Student: The target is ubiquitin carboxyl-hydrolase, or possibly one domain of it: MSDTKRKTGRPSKYSDEMAENICEKIANGRSLRSICAEDGMPTTSTVCKWLIENKEFSEQYARARDKQADYFAEEIIEIADSAEAESAAVAKAKLQIDARKWAASKIAPKKYGDKVEQQITGNLAIQADVKLSDLFLSDEE

The starting design is an 89-residue minibinder: SLRDSEGHYYIPVNIEEDENGNVYLEIYDVPSSDDDYPEEPARTIYLPRPPRSTSELTRILRENGYEPVEPPMIIEPGMYVFRVRPPQQ

Predicted starting complex, target first:
Amino acid sequence: MSDTKRKTGRPSKYSDEMAENICEKIANGRSLRSICAEDGMPTTSTVCKWLIENKEFSEQYARARDKQADYFAEEIIEIADSAEAESAAVAKAKLQIDARKWAASKIAPKKYGDKVEQQITGNLAIQADVKLSDLFLSDEE
Amino acid sequence: SLRDSEGHYYIPVNIEEDENGNVYLEIYDVPSSDDDYPEEPARTIYLPRPPRSTSELTRILRENGYEPVEPPMIIEPGMYVFRVRPPQQ
């Protein structure tokens, strides 16, 4: 019998099934890097090529990223509600919440970004307004 | 290289950090064929610090000989695709 039965090359051909699989995992909080590290998944380079070449996939991917931001926002509530009333557990929960708030604001700025989620108004916004998009992601510069 | 309808081409750019905390860019070229990319980037550029914005990343690319024509497509934090003008010809 063949000793290569389970050997698979990385997929390089686009399919609707693969696109749906990737986008579902994105929507459920996975990074593209982690998805592409799985056996049987395309490389990140291949996915980038598909995003460039396939407008339907790029739109589907954008929608999946919007859902991912919502996923992180919902996870924040669960982390806060499940944190034990103990200082180390609260500190860990705070770190997890802050990371997810930041990620959601960068992924879906129209919902969670500076224009909509600005938590400082008036004078403080003028003094302390550091556009978080200027620190990491695309910005309006 | 894969080209858009206007003749521009695409470079994926990843921001990475080594085990010593040094920050670098990995720059790839998108092949026009069905073949996968080589595992290694076409170019690696070490930076004195992480870029603070996509505008800074764009400036760094210009300093290194690329001509981005628009803000990048953001794939995820640290993973970008730029559309660039071909070399002057």

How does it sit on the target?

Tutor: All the structures and binding effects here are predictions, and none is a measurement. Binder Ile75 rests against target Cys48 and Leu51, while its neighbour Glu76 forms salt bridges with target Arg33 and Arg65. Binder Tyr10, Val30 and Val81 gather around target Ile52, and a binder loop reaches target Ser45, Thr46 and Lys49.

Student: How would you characterise the effect of tyrosine 10 to leucine?

Tutor: Very unfavourable: predicted binding suffers greatly. Binder Tyr10 lies against target Ile52, and with leucine the binder has no reliable placement. Leucine is also hydrophobic, so the ring's reach or shape may be what matters.

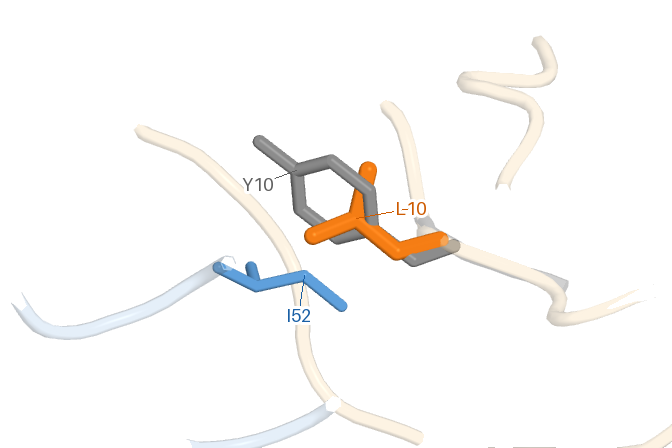
Tyrosine 10 to leucine, laid onto the earlier pose, with the old side chain gray, the new one orange and target Ile52 blue. These views use one predicted model apiece and draw its polar contacts as dashes; some don't hold up in repeat predictions, and the text doesn't count them.

Student: What is your verdict on tyrosine 80 to phenylalanine: help, hindrance or neither?

Tutor: A predicted help, and the edit is kept. Binder Tyr80 only grazes target Leu137, whereas phenylalanine nestles against target Leu132 and Leu135 in a shifted pose. Losing the hydroxyl probably suits these greasy neighbours in this arrangement.

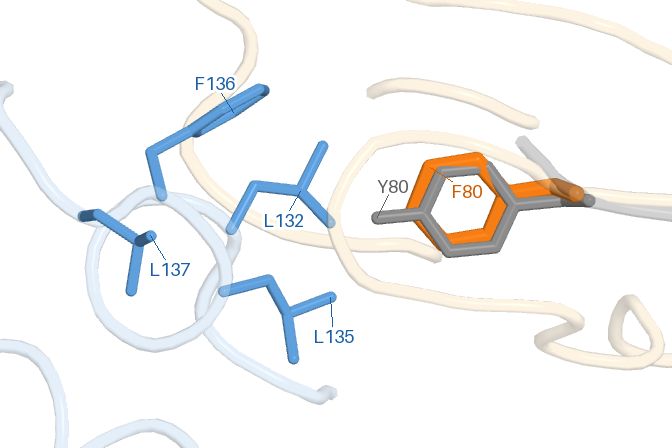
Tyrosine 80 to phenylalanine, with target Leu132, Leu135, Phe136 and Leu137.

Student: Would a mutant with serine 32 to glutamate and proline 77 to glutamate bind less well than the best design so far?

Tutor: No, comparable binding is expected, and the pair is set aside. Binder position 32 only brushes target Lys49 either way. Binder Glu77 keeps proline's contact with target Trp102, but loses target Leu135 and a backbone hydrogen bond to target Arg33. Gains elsewhere, such as binder Ile75 meeting target Tyr61, may compensate.

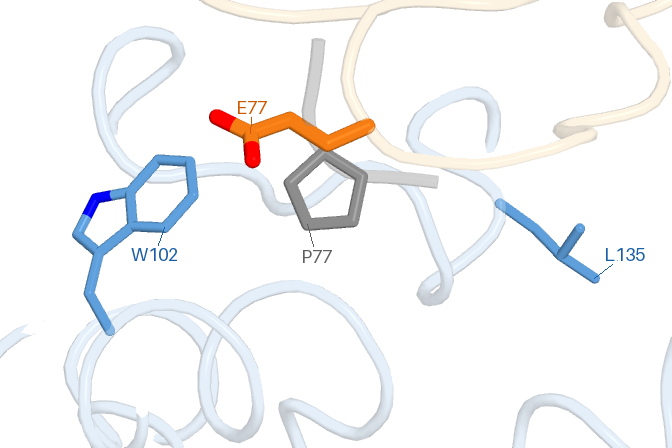
Proline 77 to glutamate, with target Trp102 and Leu135.

Student: Does serine 32 to glutamine, with serine 53 to valine, raise, lower or preserve binding?

Tutor: It lowers predicted binding sharply. Binder Ser53 hydrogen-bonds to target Asp129, which valine's side chain cannot do, and neither new residue holds a lasting contact. The missing hydroxyl is a plausible cause, but this mutant cannot separate the edits.

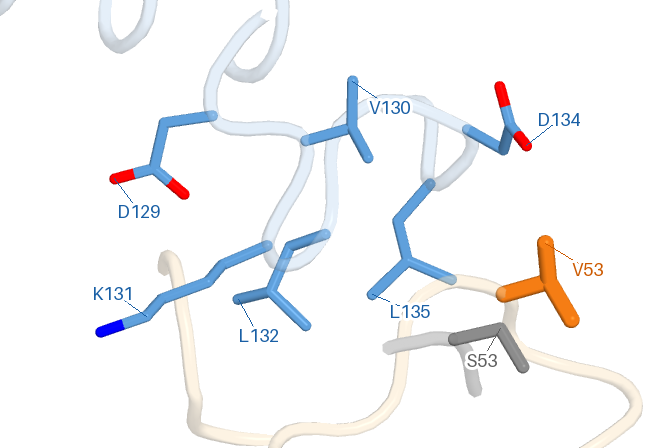
Serine 53 to valine, with target Asp129, Val130, Lys131 and Leu132.

Student: What would you anticipate from proline 77 to glutamate alone?

Tutor: Essentially no change in predicted binding, so proline stays. Glutamate retains the contact with target Trp102 and the backbone hydrogen bond to target Arg33, while giving up target Leu135. As the binder shifts, gains and losses elsewhere seem to balance.

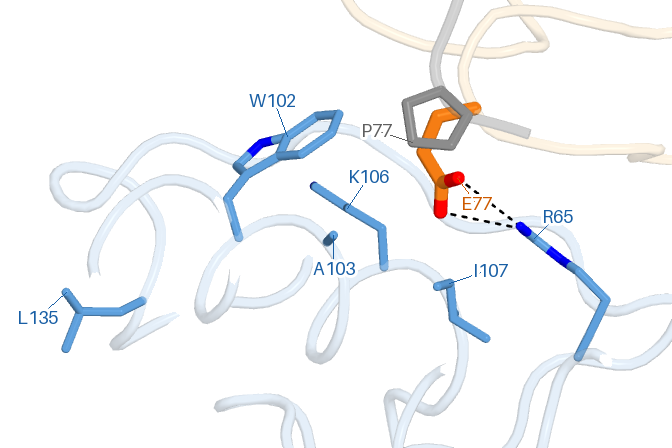
Proline 77 to glutamate, with target Arg65, Trp102, Lys106 and Leu135.

Student: Would leucine 2 to lysine help or hurt the interaction?

Tutor: It is predicted to hurt. Binder Leu2 leans on target Ile52 and Glu53, whereas lysine hardly reaches that glutamate despite its opposite charge. The edit apparently surrenders hydrophobic contact without earning a salt bridge.

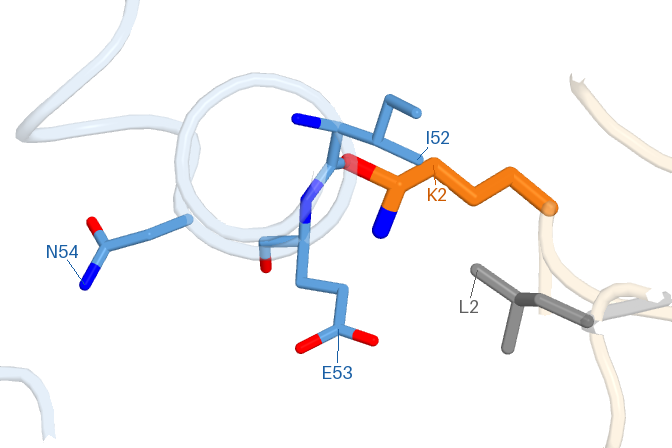
Leucine 2 to lysine, with the old binder laid onto the new pose near target Ile52, Glu53 and Asn54.

Student: What is the effect of glutamate 39 to glutamine?

Tutor: Neutral: modelled binding is about the same, and the edit is not kept. Binder Glu39 forms a salt bridge with target Arg10, while uncharged glutamine touches target Thr8 instead. That suggests the bridge contributes little overall.

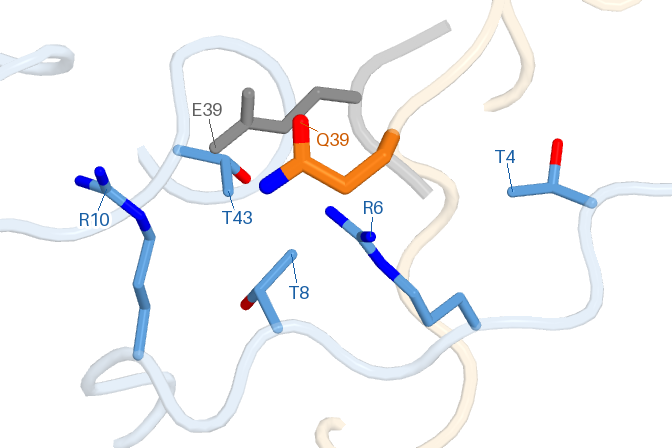
Glutamate 39 to glutamine, with target Thr8, Arg10 and Thr43.

Student: And is glutamate 39 to tryptophan a help, a hindrance or neither?

Tutor: A help, by prediction, and it joins Phe80 in the best design so far. Binder position 39 leaves target Arg10 to lie against target Ser45 and Lys49, with a backbone hydrogen bond to that serine. A broad ring plausibly suits the hydrocarbon stretch of lysine. The pose also moves, giving binder Pro31 and Ser32 backbone hydrogen bonds to target Lys49.

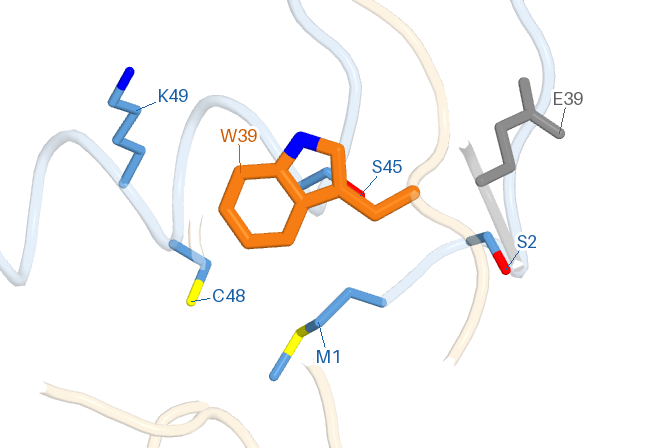
Glutamate 39 to tryptophan, with the old binder laid onto the new pose near target Ser45, Cys48 and Lys49.

Student: Would you expect aspartate 36 to glutamine to weaken binding?

Tutor: Yes, weaker binding is expected. Binder Asp36 now tucks against target Pro42 and Thr43, hydrogen-bonding to target Thr43 and Thr46. Glutamine loses all this and merely skims target Ser12. A short carboxylate seems well matched to those threonine hydroxyls and the adjacent backbone.

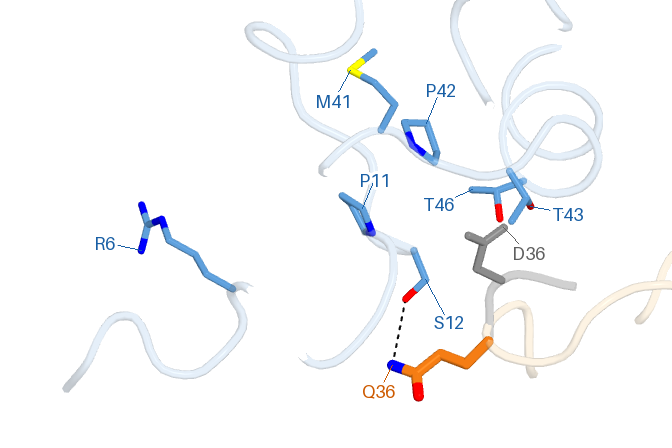
Aspartate 36 to glutamine, with target Ser12, Pro42, Thr43 and Thr46.

Student: Does proline 31 to tyrosine raise, lower or preserve binding?

Tutor: It lowers computed binding a great deal. Tyrosine finds no stable partner, and the backbone hydrogen bonds from binder positions 31, 32 and 33 to target Lys49 disappear. Proline's rigid ring may hold the loop in the shape those bonds require.

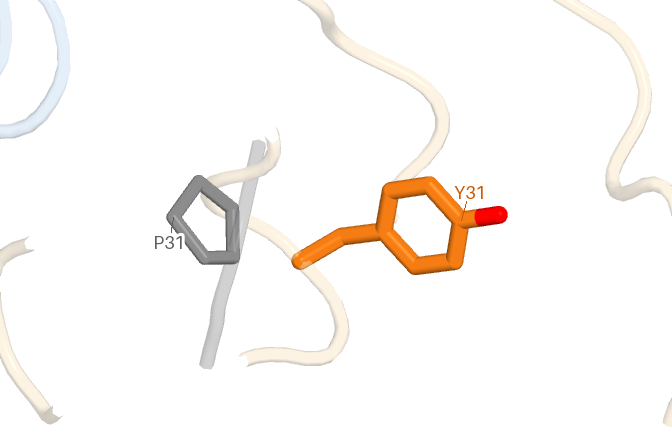
Proline 31 to tyrosine, with no target residue close enough to be drawn.

Student: What outcome would you anticipate for glutamate 76 to tyrosine?

Tutor: A steep predicted decline. Binder Glu76 pairs with target Arg33 and Arg65 and hydrogen-bonds to the backbone of target Leu32. The mutant cannot be placed with confidence, probably because a bulky neutral ring is a poor substitute for an acid at this positively charged site.

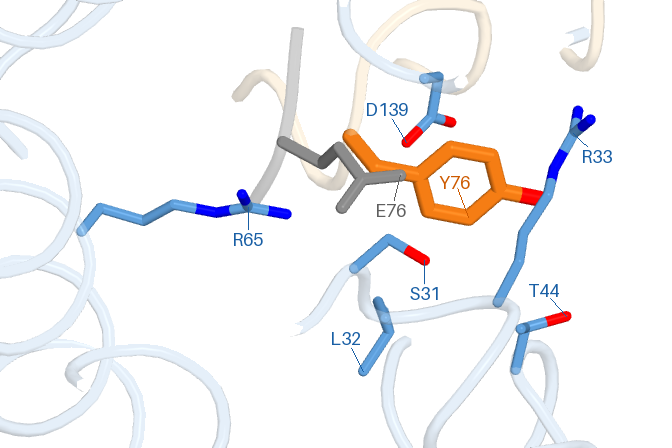
Glutamate 76 to tyrosine, with target Ser31, Leu32, Arg33 and Arg65.

Student: Would tryptophan 39 to serine help or hurt?

Tutor: It hurts modelled binding. Serine keeps none of tryptophan's contacts with target Ser45 and Lys49, and binder Pro31 loses its bond to that lysine. The small side chain presumably cannot cover the same surface.

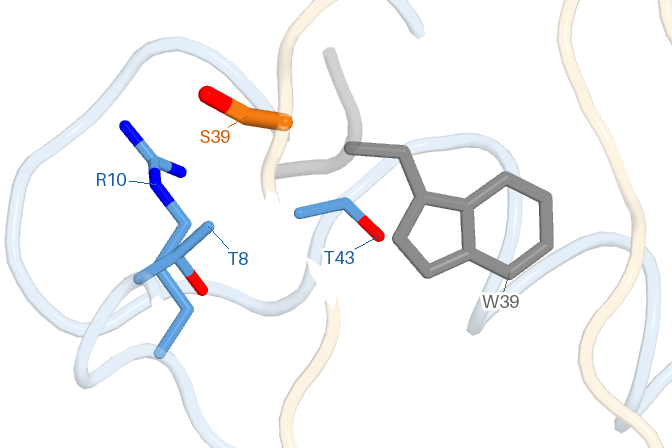
Tryptophan 39 to serine, with the old binder laid onto the new pose near target Thr8, Arg10 and Thr43.

Student: How would you characterise leucine 2 to tyrosine together with isoleucine 74 to threonine?

Tutor: Unfavourable: predicted binding suffers. Binder position 2 moves from target Glu53 to target Lys49, which loses its backbone hydrogen bonds with binder residues 31 to 33. Binder position 74 has no persistent contact before or after. Tyrosine may displace the loop, though either edit could be responsible.

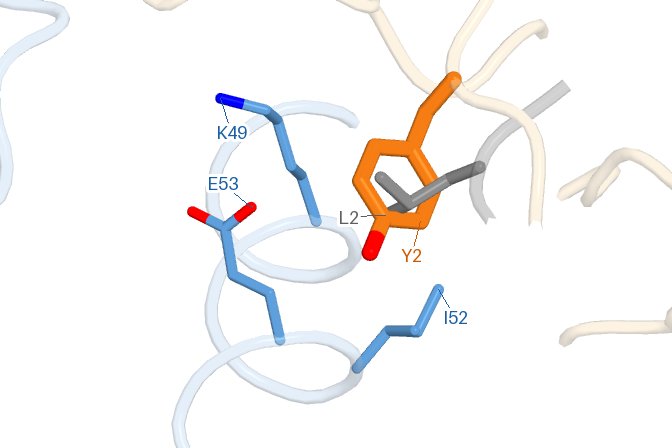
Leucine 2 to tyrosine, with target Lys49, Ile52 and Glu53.

Student: What is your verdict on proline 77 to glutamate with phenylalanine 80 to tyrosine?

Tutor: A predicted help, and both are carried forward. In the Trp39 design, binder Pro77 scarcely meets target Arg33, and binder Phe80 has lost its hold on the target. Glutamate now rests against target Trp102, while the restored tyrosine also lacks a steady partner. Binder Ile75 gains contact with target Tyr61, but binder Glu76 loses its bridge to target Arg65. These contacts do not clearly explain the gain, and neither edit can take the credit alone.

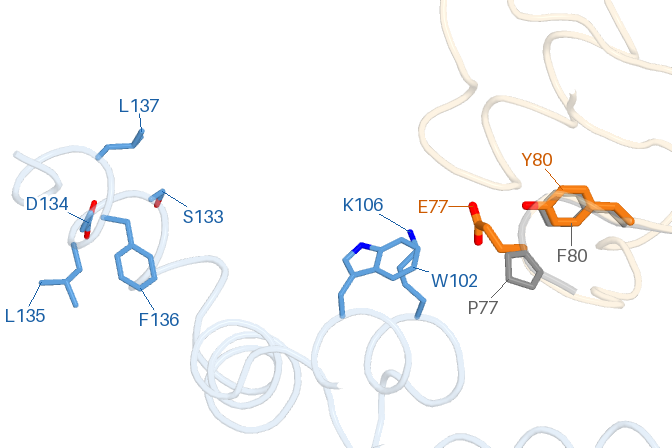
Proline 77 to glutamate and phenylalanine 80 to tyrosine, with target Trp102, Lys106, Leu135 and Leu137.

Student: Would a mutant with aspartate 35 to proline and glutamate 76 to valine bind less well than the best design so far?

Tutor: Yes, far weaker binding is expected, and no dependable pose emerges. Binder Asp35 only grazes target Arg10 and Thr46, whereas binder Glu76 holds target Leu32 and Arg33. Losing Glu76 is the likelier cause, given the tyrosine mutant there, but proline could also distort the loop.

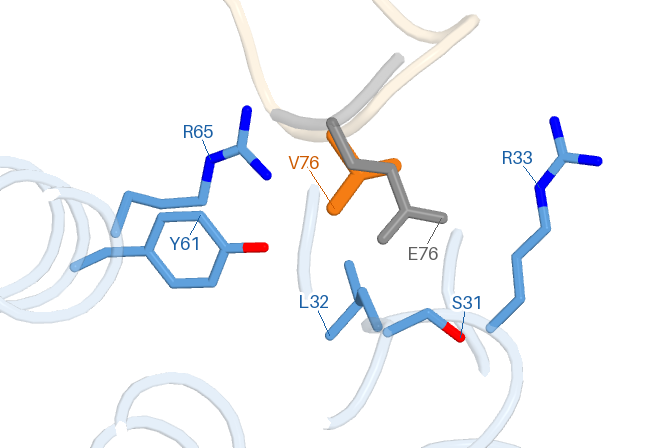
Glutamate 76 to valine, laid onto the earlier pose, with target Leu32, Arg33, Tyr61 and Arg65.

Student: Does tryptophan 39 to aspartate raise, lower or preserve binding?

Tutor: It lowers predicted binding severely. The contacts with target Ser45 and Lys49 vanish, and binder Asp36 slips from target Pro42. Aspartate makes no salt bridge with that lysine, which suggests that surface coverage matters more here than opposite charge.

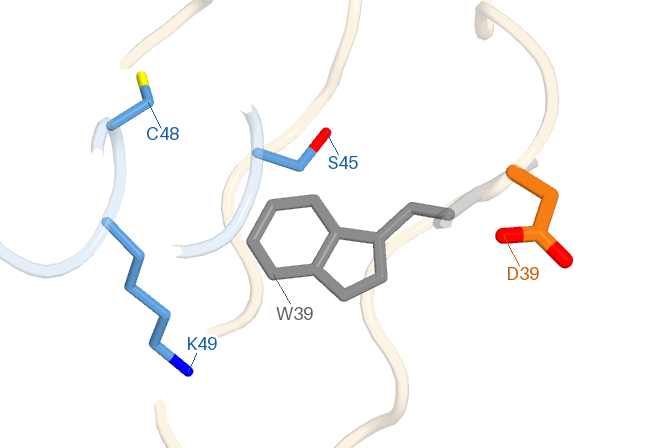
Tryptophan 39 to aspartate, with target Ser45, Cys48 and Lys49.

Student: What would you anticipate from serine 32 to glutamate alone?

Tutor: Essentially no computed change, so serine stays. Either residue hydrogen-bonds to target Lys49 through its backbone, which probably explains why the swap matters so little.

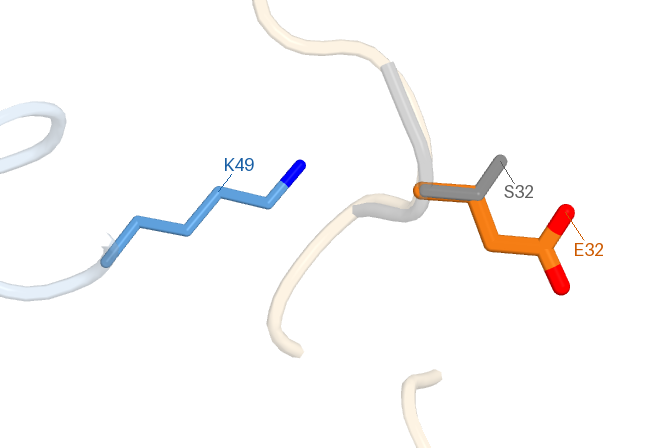
Serine 32 to glutamate, with target Lys49.

Student: Would glutamate 16 to tyrosine help or hurt?

Tutor: Neither, really, in the prediction, and glutamate stays. Binder Glu16 forms a salt bridge with target Arg33, while tyrosine makes no lasting contact. Binder Glu76 and Glu77 gain contacts with that arginine, perhaps offsetting the loss.

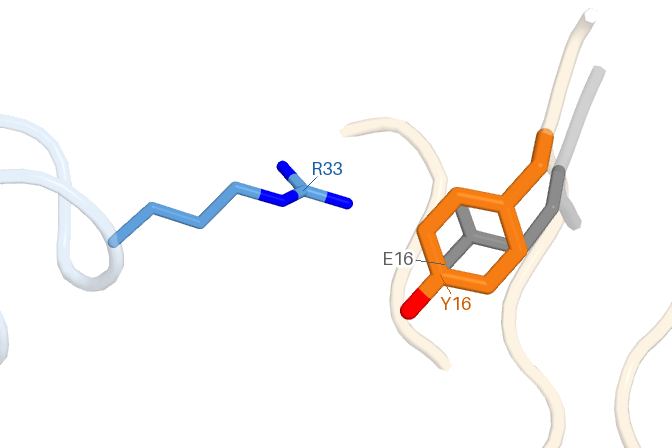
Glutamate 16 to tyrosine, with target Arg33.

Student: What is the effect of aspartate 36 to lysine with methionine 73 to alanine?

Tutor: Unfavourable: binding is predicted to suffer. Lysine gives up aspartate's hydrogen bonds to target Thr43 and Thr46 and only brushes target Lys49. Alanine loses methionine's contact with target Leu51. Either loss could matter, although the first echoes the glutamine mutant at binder position 36.

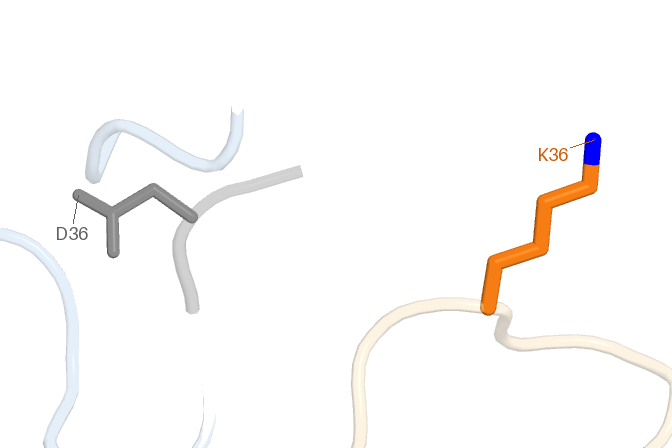
Aspartate 36 to lysine, with the old binder laid onto the new pose and no target residue close enough to be drawn.

Student: Which design is best overall?

Tutor: The one that differs from the start by glutamate 39 to tryptophan and proline 77 to glutamate, with tyrosine back at position 80. It is predicted to bind far better than the start, and its interface is modelled with confidence.

Its sequence is: SLRDSEGHYYIPVNIEEDENGNVYLEIYDVPSSDDDYPWEPARTIYLPRPPRSTSELTRILRENGYEPVEPPMIIEEGMYVFRVRPPQQ

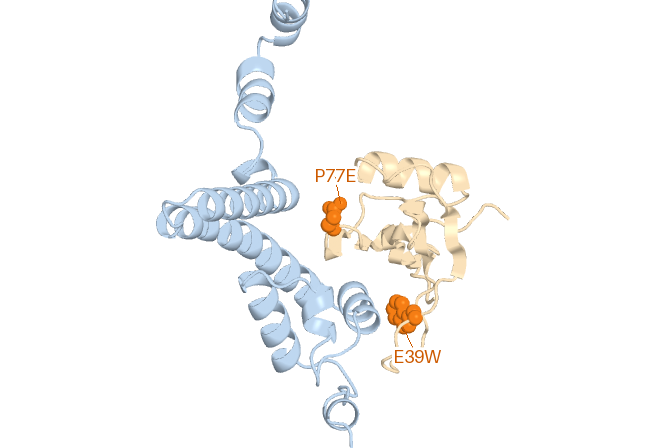
The whole final complex, with the target pale blue, the binder pale orange and the changed binder side chains, Trp39 and Glu77, as orange spheres.

Student: So what does this target want from a binder?

Tutor: The predictions favour an acid at binder position 76, facing target Arg33 and the backbone of target Leu32. In the binder's loop, they favour tryptophan at 39 against target Ser45 and Lys49, a short acid at 36 for target Thr43 and Thr46, and proline at 31, probably to present the loop backbone to target Lys49.

Near target Ile52 and Glu53, they prefer tyrosine to leucine at binder position 10, and leucine to lysine at position 2. Binder Ile75 covers target Cys48, Leu51 and Tyr61, though no mutant tests it. Binder positions 16, 32 and 77 tolerate the single edits tried, and the preference at 80 seems to depend on the pose.

The predictions argue against removing the acids at binder positions 36 and 76, putting tyrosine at 31, or shrinking 39 to a small polar residue. They also caution against valuing every salt bridge equally: those of binder Glu16 and Glu39 appear dispensable, while both mutants lacking Glu76 fare far worse.